The target is large ribosomal subunit protein uL23 from Streptococcus pneumoniae serotype 4.

Target sequence: MNLYDVIKKPVITESSMAQLEAGKYVFEVDTRAHKLLIKQAVEAAFEGVKVANVNTINVKPKAKRVGRYTGFTNKTKKAIITLTADSKAIELFAAEAE

Starting minibinder: SRLMRFRQRTFRAIRRIHRVARRVIDRRGPEGEREASSAAVDAIQEVREARSKREIMRIMRRLMRELRRLLPDEELDRFLDRVERELERAAQ

A model of the two together, with the target as the first chain:
């Protein structure tokens, strides 16, 4: 798996914003990626970033309603990234906002 | 410290603002959603690094101006006015 395909997108929710307040970053990542690969991917994607810890959360499919249709959300994986004290901050939207 | 307590109050205020903005987006459609999310995230990161209550208030006023522009809505506008006054009182 290509290292640059591991991180899919930043997760922006009330919960992830609470993590960001503490300096922790939440990304959706490839469901096959393990913690070491996620660490490597984050450090490769963001210059000057050093990862201290990765916690992963497997998000199970959930029932949802879209108009008249009922279905399930896709299985996803979230990664909570904690940086070392000497790390640069991750700029979540600098590249995407272009 | 007093700055740290104000920072924590400000974080809670940003989350409340985002919740109200979310309702506006749900009502009006997704236009402005990405920009509003980006503005909220930028504000959180700037508030984390802010060195004074005055700097935090400047960040928050900028966030509020951006959200009024991105999501023109009476409910949001009234809510932002309320939050600004709450933060001004807490900053004294």
């Amino acid at each position: 798996m290509n290292l640059y395909d591991v991180i899919k997108k930043p997760v922006i929710t009330e919960s992830s914003m609470a993590q960001l307040e503490a300096g922790k970053y939440v990304f959706e990542v490839d469901t096959r990626a393990h913690k070491l690969l996620i660490k490597q991917a984050v450090e490769a994607a963001f210059e000057g970033v050093k990862v201290a810890n990765v916690n992963t959360i497997n998000v199970k499919p959930k029932a949802k309603r879209v108009g008249r249709y009922t279905g399930f959300t896709n299985k996803t994986k979230k990664a909570i990234i904690t940086l070392t004290a000497d790390s640069k901050a991750i700029e979540l939207f600098a590249a995407e906002a272009e | 410290s007093r700055l740290m307590r104000f920072r924590q109050r400000t974080f809670r205020a940003i989350r409340r603002i985002h919740r109200v903005a979310r309702r506006v987006i749900d009502r009006r459609g997704p236009e402005g959603e990405r920009e509003a999310s980006s503005a909220a995230v930028d504000a959180i990161q700037e508030v984390r690094e802010a060195r004074s209550k005055r700097e935090i208030m400047r960040i928050m006023r900028r966030l509020m101006r951006e959200l009024r522009r991105l999501l023109p809505d009476e409910e949001l506008d009234r809510f932002l006015d309320r939050v600004e006054r709450e933060l001004e009182r807490a900053a004294q």

Every structure and binding outcome here is a computed prediction, not a measurement.

## Variant 1: H18F

How does H18F affect binding to the target?

Prediction: Favourably; binding improves. On binder helix 1, both histidine and phenylalanine rest against target M17, but the nonpolar ring probably suits methionine better. Although binder Q45 loses its hydrogen bond to the backbone of target I90, this variant becomes the baseline.

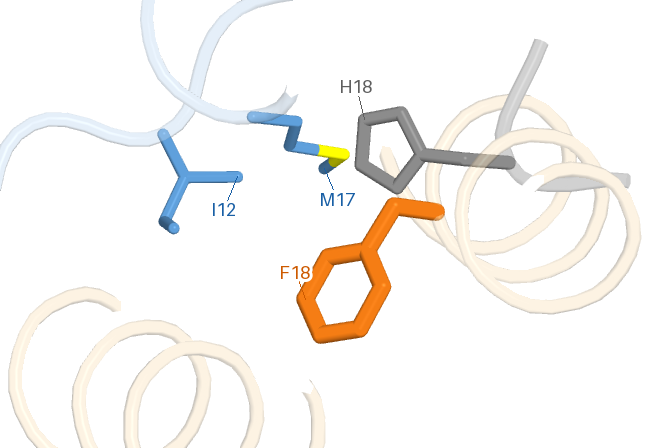
H18F beside target I12 and M17, with the old side chain gray, the new one orange and target residues blue. In every panel, a dashed line is a polar contact in that particular model; the text goes by what most predictions agree on, which may be fewer bonds.

## Variant 2: A43Q

Should you expect A43Q to boost binding?

Prediction: No, expect a steep decline. Binder A43, on helix 2, has no lasting contact with the target, yet glutamine leaves the binder without a reliable placement. The contacts do not explain this, and alanine stays.

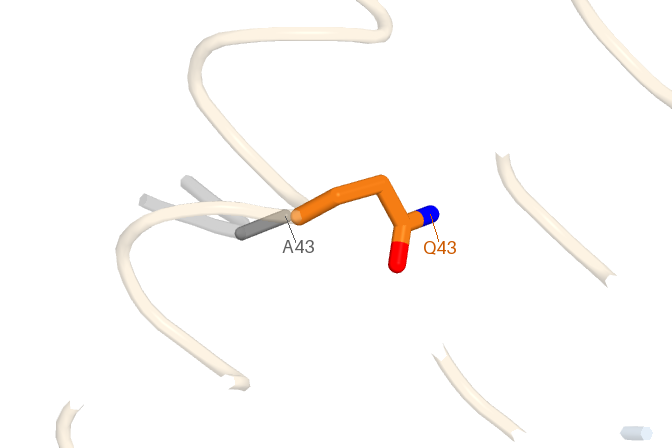
A43Q, with no target residue near enough to draw.

## Variant 3: I44L

Is there any binding penalty from I44L?

Prediction: Yes, a heavy one. Binder I44, on helix 2, sits against target M17, L20 and E21, whereas leucine yields no convincing complex. Both are hydrophobic and equal in size, so shape may matter: isoleucine branches closer to the backbone. The baseline keeps I44.

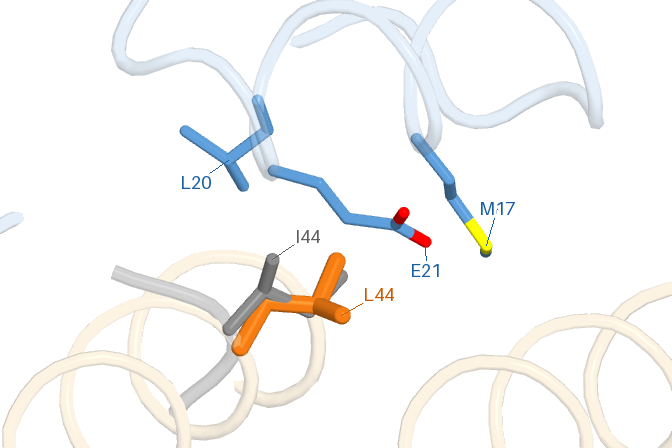
I44L with target M17, L20 and E21.

## Variant 4: V41Q and Q45L

Will the target be bound less tightly after V41Q and Q45L?

Prediction: Yes, far less tightly. On helix 2, binder V41 meets target I12, L20, Y25 and L92, of which glutamine retains only L20 and L92. Binder position 45 switches from target Y25 to L20. A polar amide in a hydrophobic patch is a plausible cost, though neither mutation is tested alone. Both are dropped.

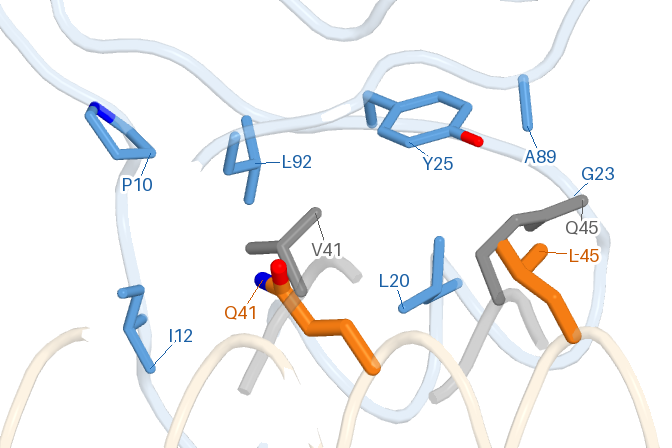
V41Q and Q45L among target residues including I12, L20, Y25 and L92.

## Variant 5: R34Y

What does R34Y do to binding?

Prediction: Binding suffers. Binder R34, on helix 2, only grazes target K8, K9 and E96, while tyrosine settles against target F93. Binder Q45 regains its hydrogen bond to target I90, but binder S37 loses target I12. The new contacts apparently do not repay what is lost, and R34 stays.

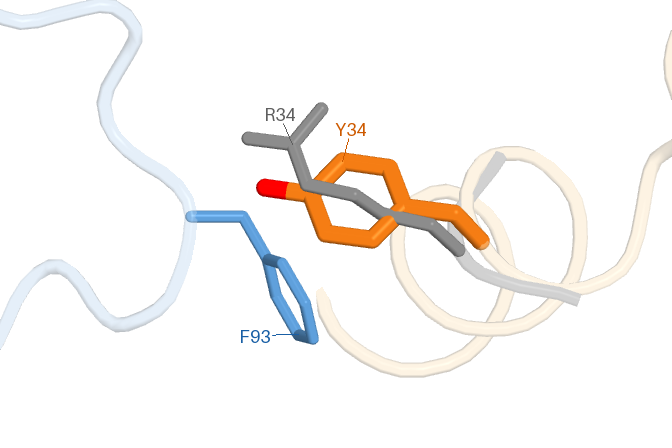
R34Y near target F93, with the old binder laid onto the new pose.

## Variant 6: R15Q

Is R15Q likely to boost binding?

Prediction: No, expect a sharp decline. Binder R15, on helix 1, lies against target M17 and forms a salt bridge with target E21. With glutamine, no dependable binding arrangement emerges, probably because this shorter, neutral side chain cannot pair charges with glutamate. Arginine remains.

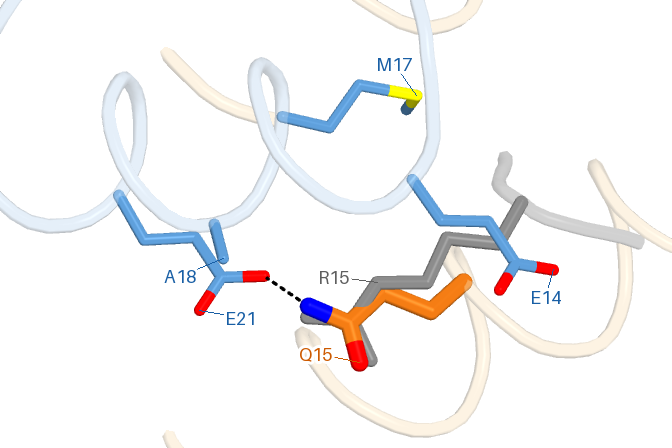
R15Q with target E14, M17, A18 and E21.

## Variant 7: F11V and R48E

Do F11V and R48E carry a binding penalty?

Prediction: Yes, a large one. Binder F11, on helix 1, leans on target E21. Binder R48, on helix 2, touches target E21, A22 and G23, hydrogen bonding to the backbone of E21 and A22. The variant cannot be placed with confidence and is discarded. Glutamate cannot donate those bonds and may repel target E21, although valine's shorter reach could also contribute.

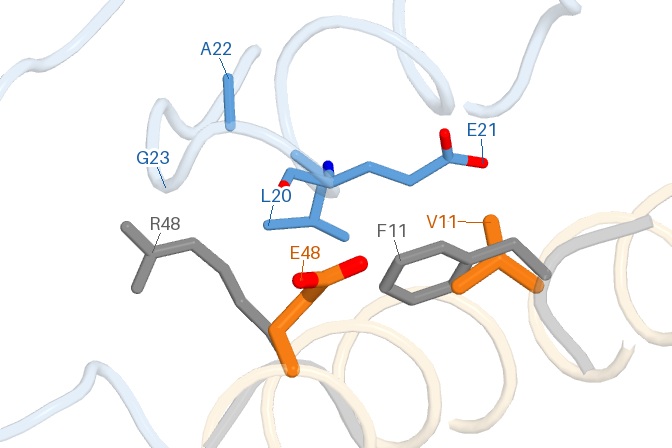
R48E and F11V near target L20, E21, A22 and G23, with the variant laid onto the earlier pose.

## Variant 8: S38K and V41Q

Will S38K and V41Q loosen the hold on the target?

Prediction: Yes, greatly. On helix 2, binder S38 contacts target L92 and F93, next to the hydrophobic patch under binder V41. The pair gives no credible complex and is dropped. A second setback involving V41Q suggests that this patch disfavours a polar side chain, without isolating the cause.

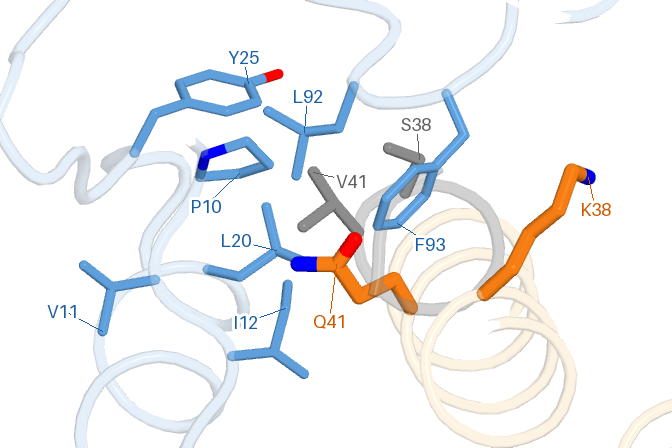
V41Q and S38K among target residues including I12, L20, L92 and F93.

## Variant 9: E35Y and I44F

How would you characterise the effect of E35Y and I44F?

Prediction: Very unfavourable; binding suffers badly. Binder E35, on helix 2, merely brushes target F93, while binder I44 engages target M17, L20 and E21. After the mutations, the binder finds no settled position. Phenylalanine may be too bulky at 44, but tyrosine's share is unknown. Neither is kept.

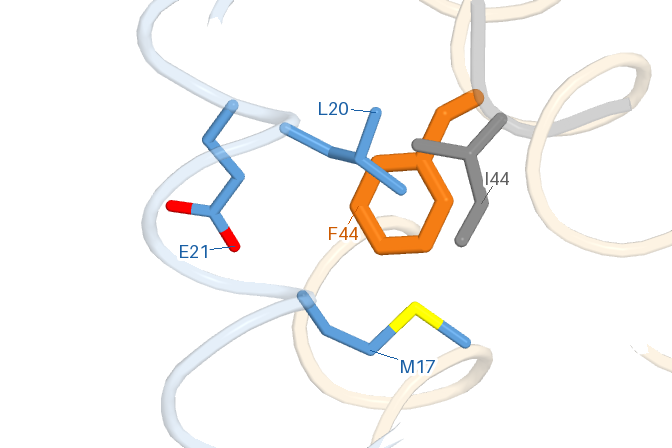
I44F with target M17, L20 and E21.

## Variant 10: S38K and Q45M

Should you expect a boost from S38K and Q45M?

Prediction: Yes, a boost is likely. Binder position 38 keeps target F93 but loses target L92, as does binder V41. Binder position 45 trades target Y25 for L20, a natural partner for flexible, nonpolar methionine. That may explain the gain, though the credit belongs to the pair. Both join the baseline.

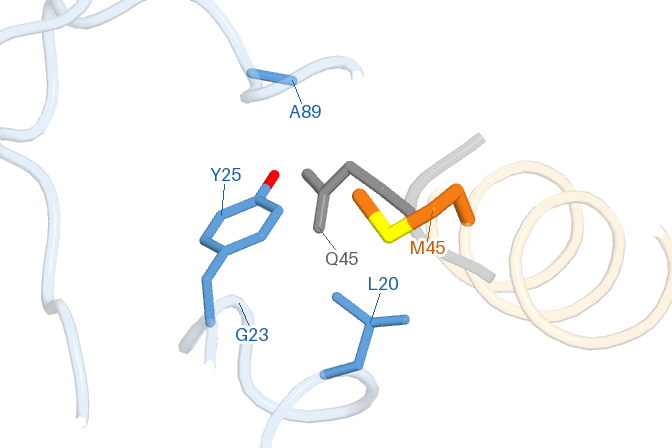
Q45M with target L20, G23, Y25 and A89.

## Variant 11: V41P and M45L

Any binding penalty from V41P and M45L?

Prediction: Yes, a penalty. Binder V41 covers target I12, L20 and F93, whereas proline reaches only I12 and may distort helix 2. Leucine at 45 keeps target L20 and adds Y25. Elsewhere, binder F18 gains target T13 and E14, while binder R34 loses target F93. The losses seem to dominate, and the baseline stands.

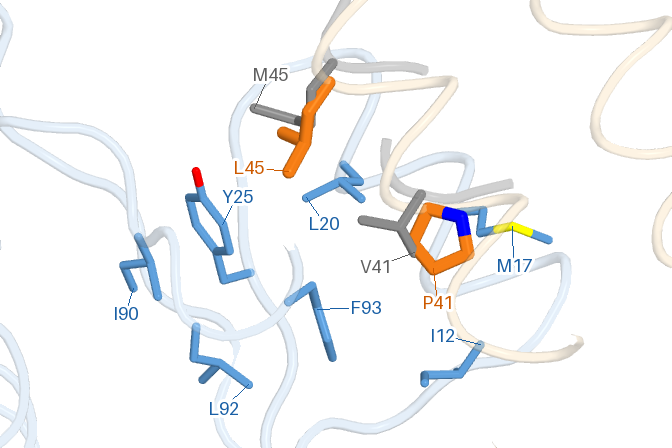
V41P and M45L among target residues including I12, L20, Y25 and F93.

## Variant 12: R48L

Will the target be bound less tightly after R48L?

Prediction: Yes, much less tightly. Binder R48 lies along target E21 and hydrogen bonds to its backbone, while leucine only skims target L20 and E21. This single mutation suggests that the site needs a long hydrogen bond donor. R48 stays.

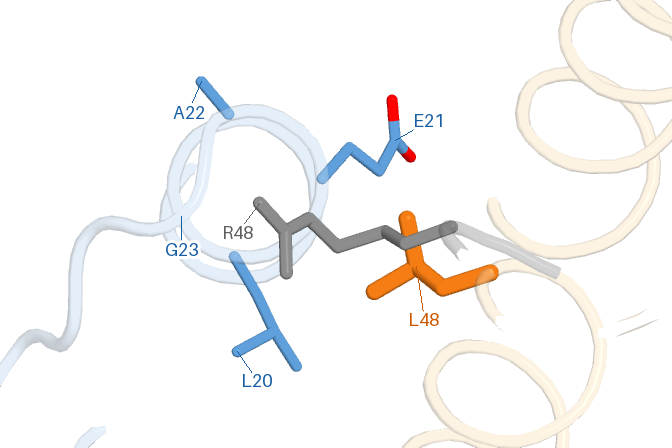
R48L with target L20, E21, A22 and G23.

## Variant 13: R15K and K38I

What is the effect of R15K and K38I?

Prediction: Unfavourable; binding suffers. Lysine at 15 preserves the salt bridge to target E21 but moves from target E14 to M17. Isoleucine at 38 extends beyond target F93 to P10, L92 and E96. Binder A40 and V41 gain contacts, though binder R34 and V41 lose target F93. The contacts offer no clear cause, and both mutations are dropped.

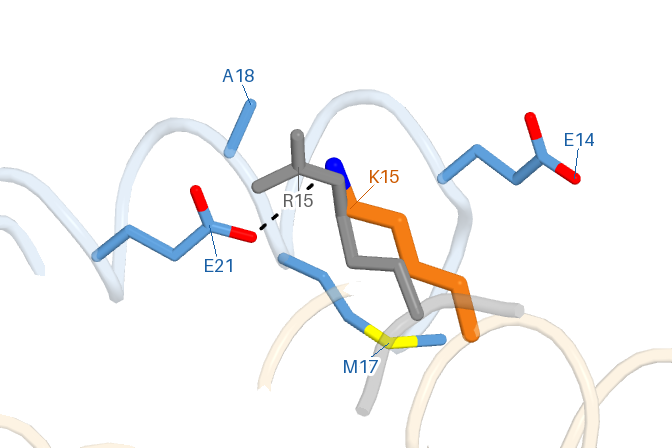
R15K with target E14, M17, A18 and E21.

## Variant 14: R19H and R34W

Would R19H and R34W boost binding?

Prediction: No, expect a large decline. Binder R19, on helix 1, forms a salt bridge with target E14, while histidine holds no stable contact. Binder R34, in this baseline, touches target F93 and pairs with E96; tryptophan instead meets target K8, K9 and P10. The binder shifts, and its V41 leaves target I12 and F93. Either mutation could be responsible, and neither is kept.

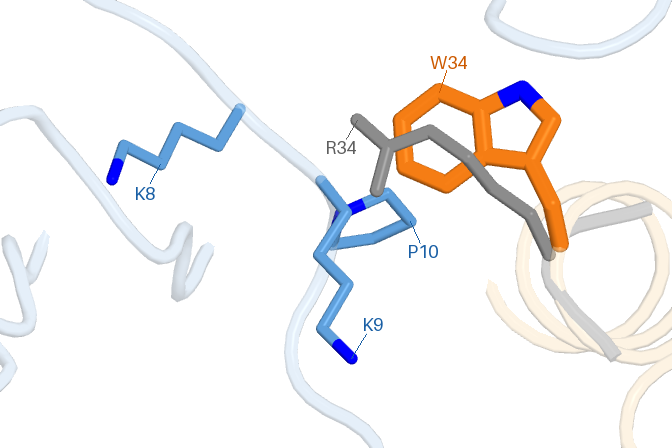
R34W near target K8, K9 and P10, with the old binder laid onto the new pose.

## Variant 15: R34G and K38M

Is there a binding cost to R34G and K38M?

Prediction: Yes, there is a cost. Glycine gives up arginine's contacts with target F93 and E96, and may make helix 2 less stable. Methionine at 38 keeps target F93 and adds P10 and L92, apparently without compensating. The baseline is unchanged.

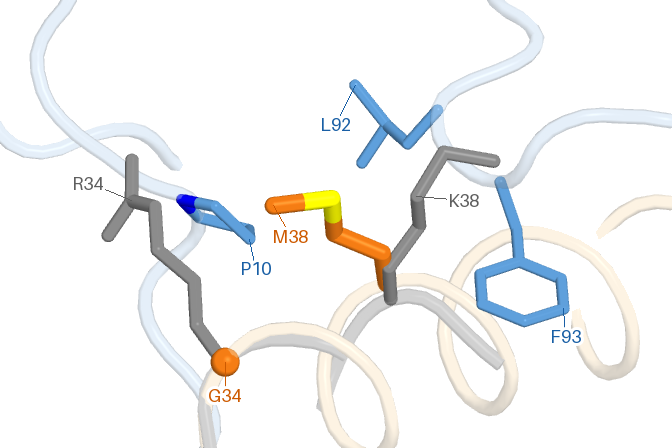
K38M and R34G near target P10, L92 and F93, with the old binder laid onto the new pose.

## Variant 16: R34M and I44V

Is the target held less tightly after R34M and I44V?

Prediction: No, about equally tightly. Methionine at 34 retains target F93 without the salt bridge to E96, suggesting that the bridge is dispensable. Valine at 44 loses target M17 but keeps L20 and E21, perhaps because it branches like isoleucine. With no clear gain, the baseline stays.

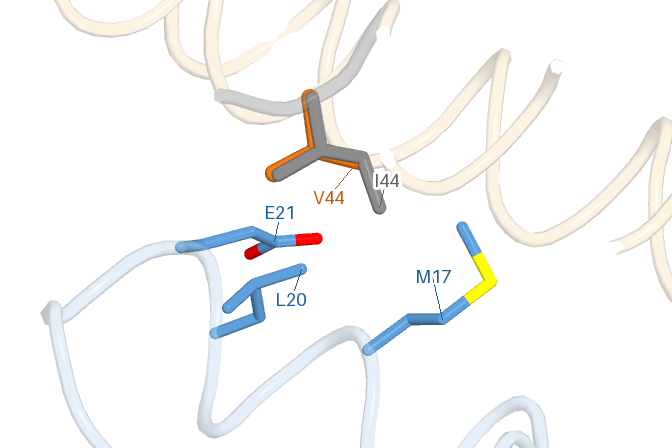
I44V with target M17, L20 and E21.

## Variant 17: K38M and I44S

How do K38M and I44S affect binding?

Prediction: Binding suffers severely. Small, polar serine scarcely reaches target M17 and L20, which isoleucine covers. Methionine at 38 spreads from target F93 to P10, L92 and E96. The binder shifts, its F18 losing target M17 and its R34 losing target F93 and E96. Lost hydrophobic packing at 44 is a likely contributor. Both mutations are dropped.

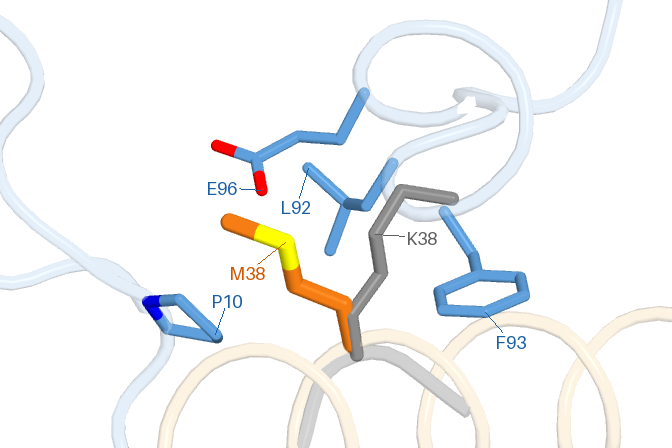
K38M near target P10, L92, F93 and E96, with the old binder laid onto the new pose.

## Variant 18: F11H and A40F

Should you expect F11H and A40F to boost binding?

Prediction: Yes, a boost is likely. Histidine at 11 keeps the contact with target E21 and offers a more polar partner. On helix 2, binder A40 hardly reaches target M17, while phenylalanine rests against it. Binder F18 also gains target T13, and binder V41 regains target L92. Either mutation may drive the gain, and both enter the baseline.

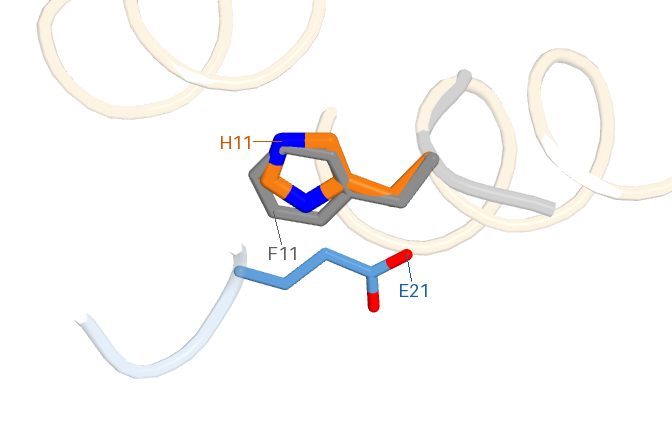
F11H beside target E21.

## Variant 19: H11R and R19F

Any binding penalty from H11R and R19F?

Prediction: Yes, a severe one. Binder H11 contacts target E21, and binder R19 pairs with target E14; the variant has no trustworthy bound arrangement. Phenylalanine cannot form that salt bridge, a possible cause shared with R19H, though neither is tested alone. The baseline stands.

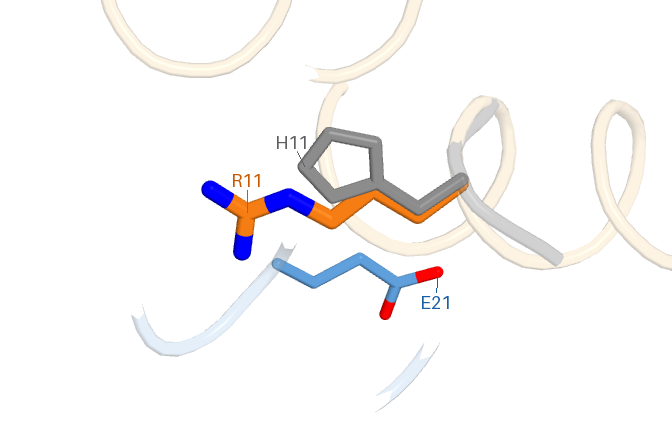
H11R beside target E21.

## What this target wants

The best design is variant 18, which carries F11H, H18F, S38K, A40F and Q45M. It is predicted to bind far better than the start, with a confidently modelled interface.

Final sequence: SRLMRFRQRTHRAIRRIFRVARRVIDRRGPEGEREASKAFVDAIMEVREARSKREIMRIMRRLMRELRRLLPDEELDRFLDRVERELERAAQ

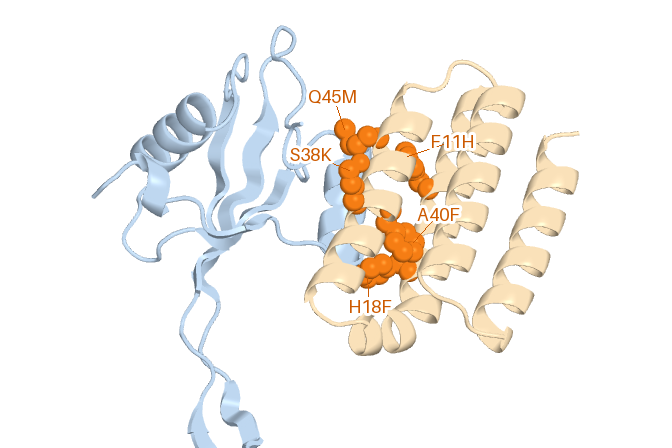
The final complex, with the target pale blue, the binder pale orange and side chains that differ from the start as orange spheres.

The predictions favour a hydrophobic centre. Binder F18 and F40 bring aromatic rings to target M17, binder V41 covers target I12, L20, L92 and F93, and binder M45 meets target L20. Binder position 44 appears to need a nonpolar side chain branched near the backbone: isoleucine, or possibly valine.

Around that centre, they favour arginine at binder positions 15 and 19 for salt bridges to target E21 and E14, and at 48 for a hydrogen bond to the backbone of target E21. Binder H11 also lies against that glutamate, while the long side chains of binder R34 and K38 rest on target F93.

Single mutations argue against R15Q, R34Y, A43Q, I44L and R48L. Paired mutations more tentatively warn against glutamine or proline at binder position 41, phenylalanine or serine at 44, glycine or tryptophan at 34, and replacing R19. Extra contacts alone are no assurance of better predicted binding.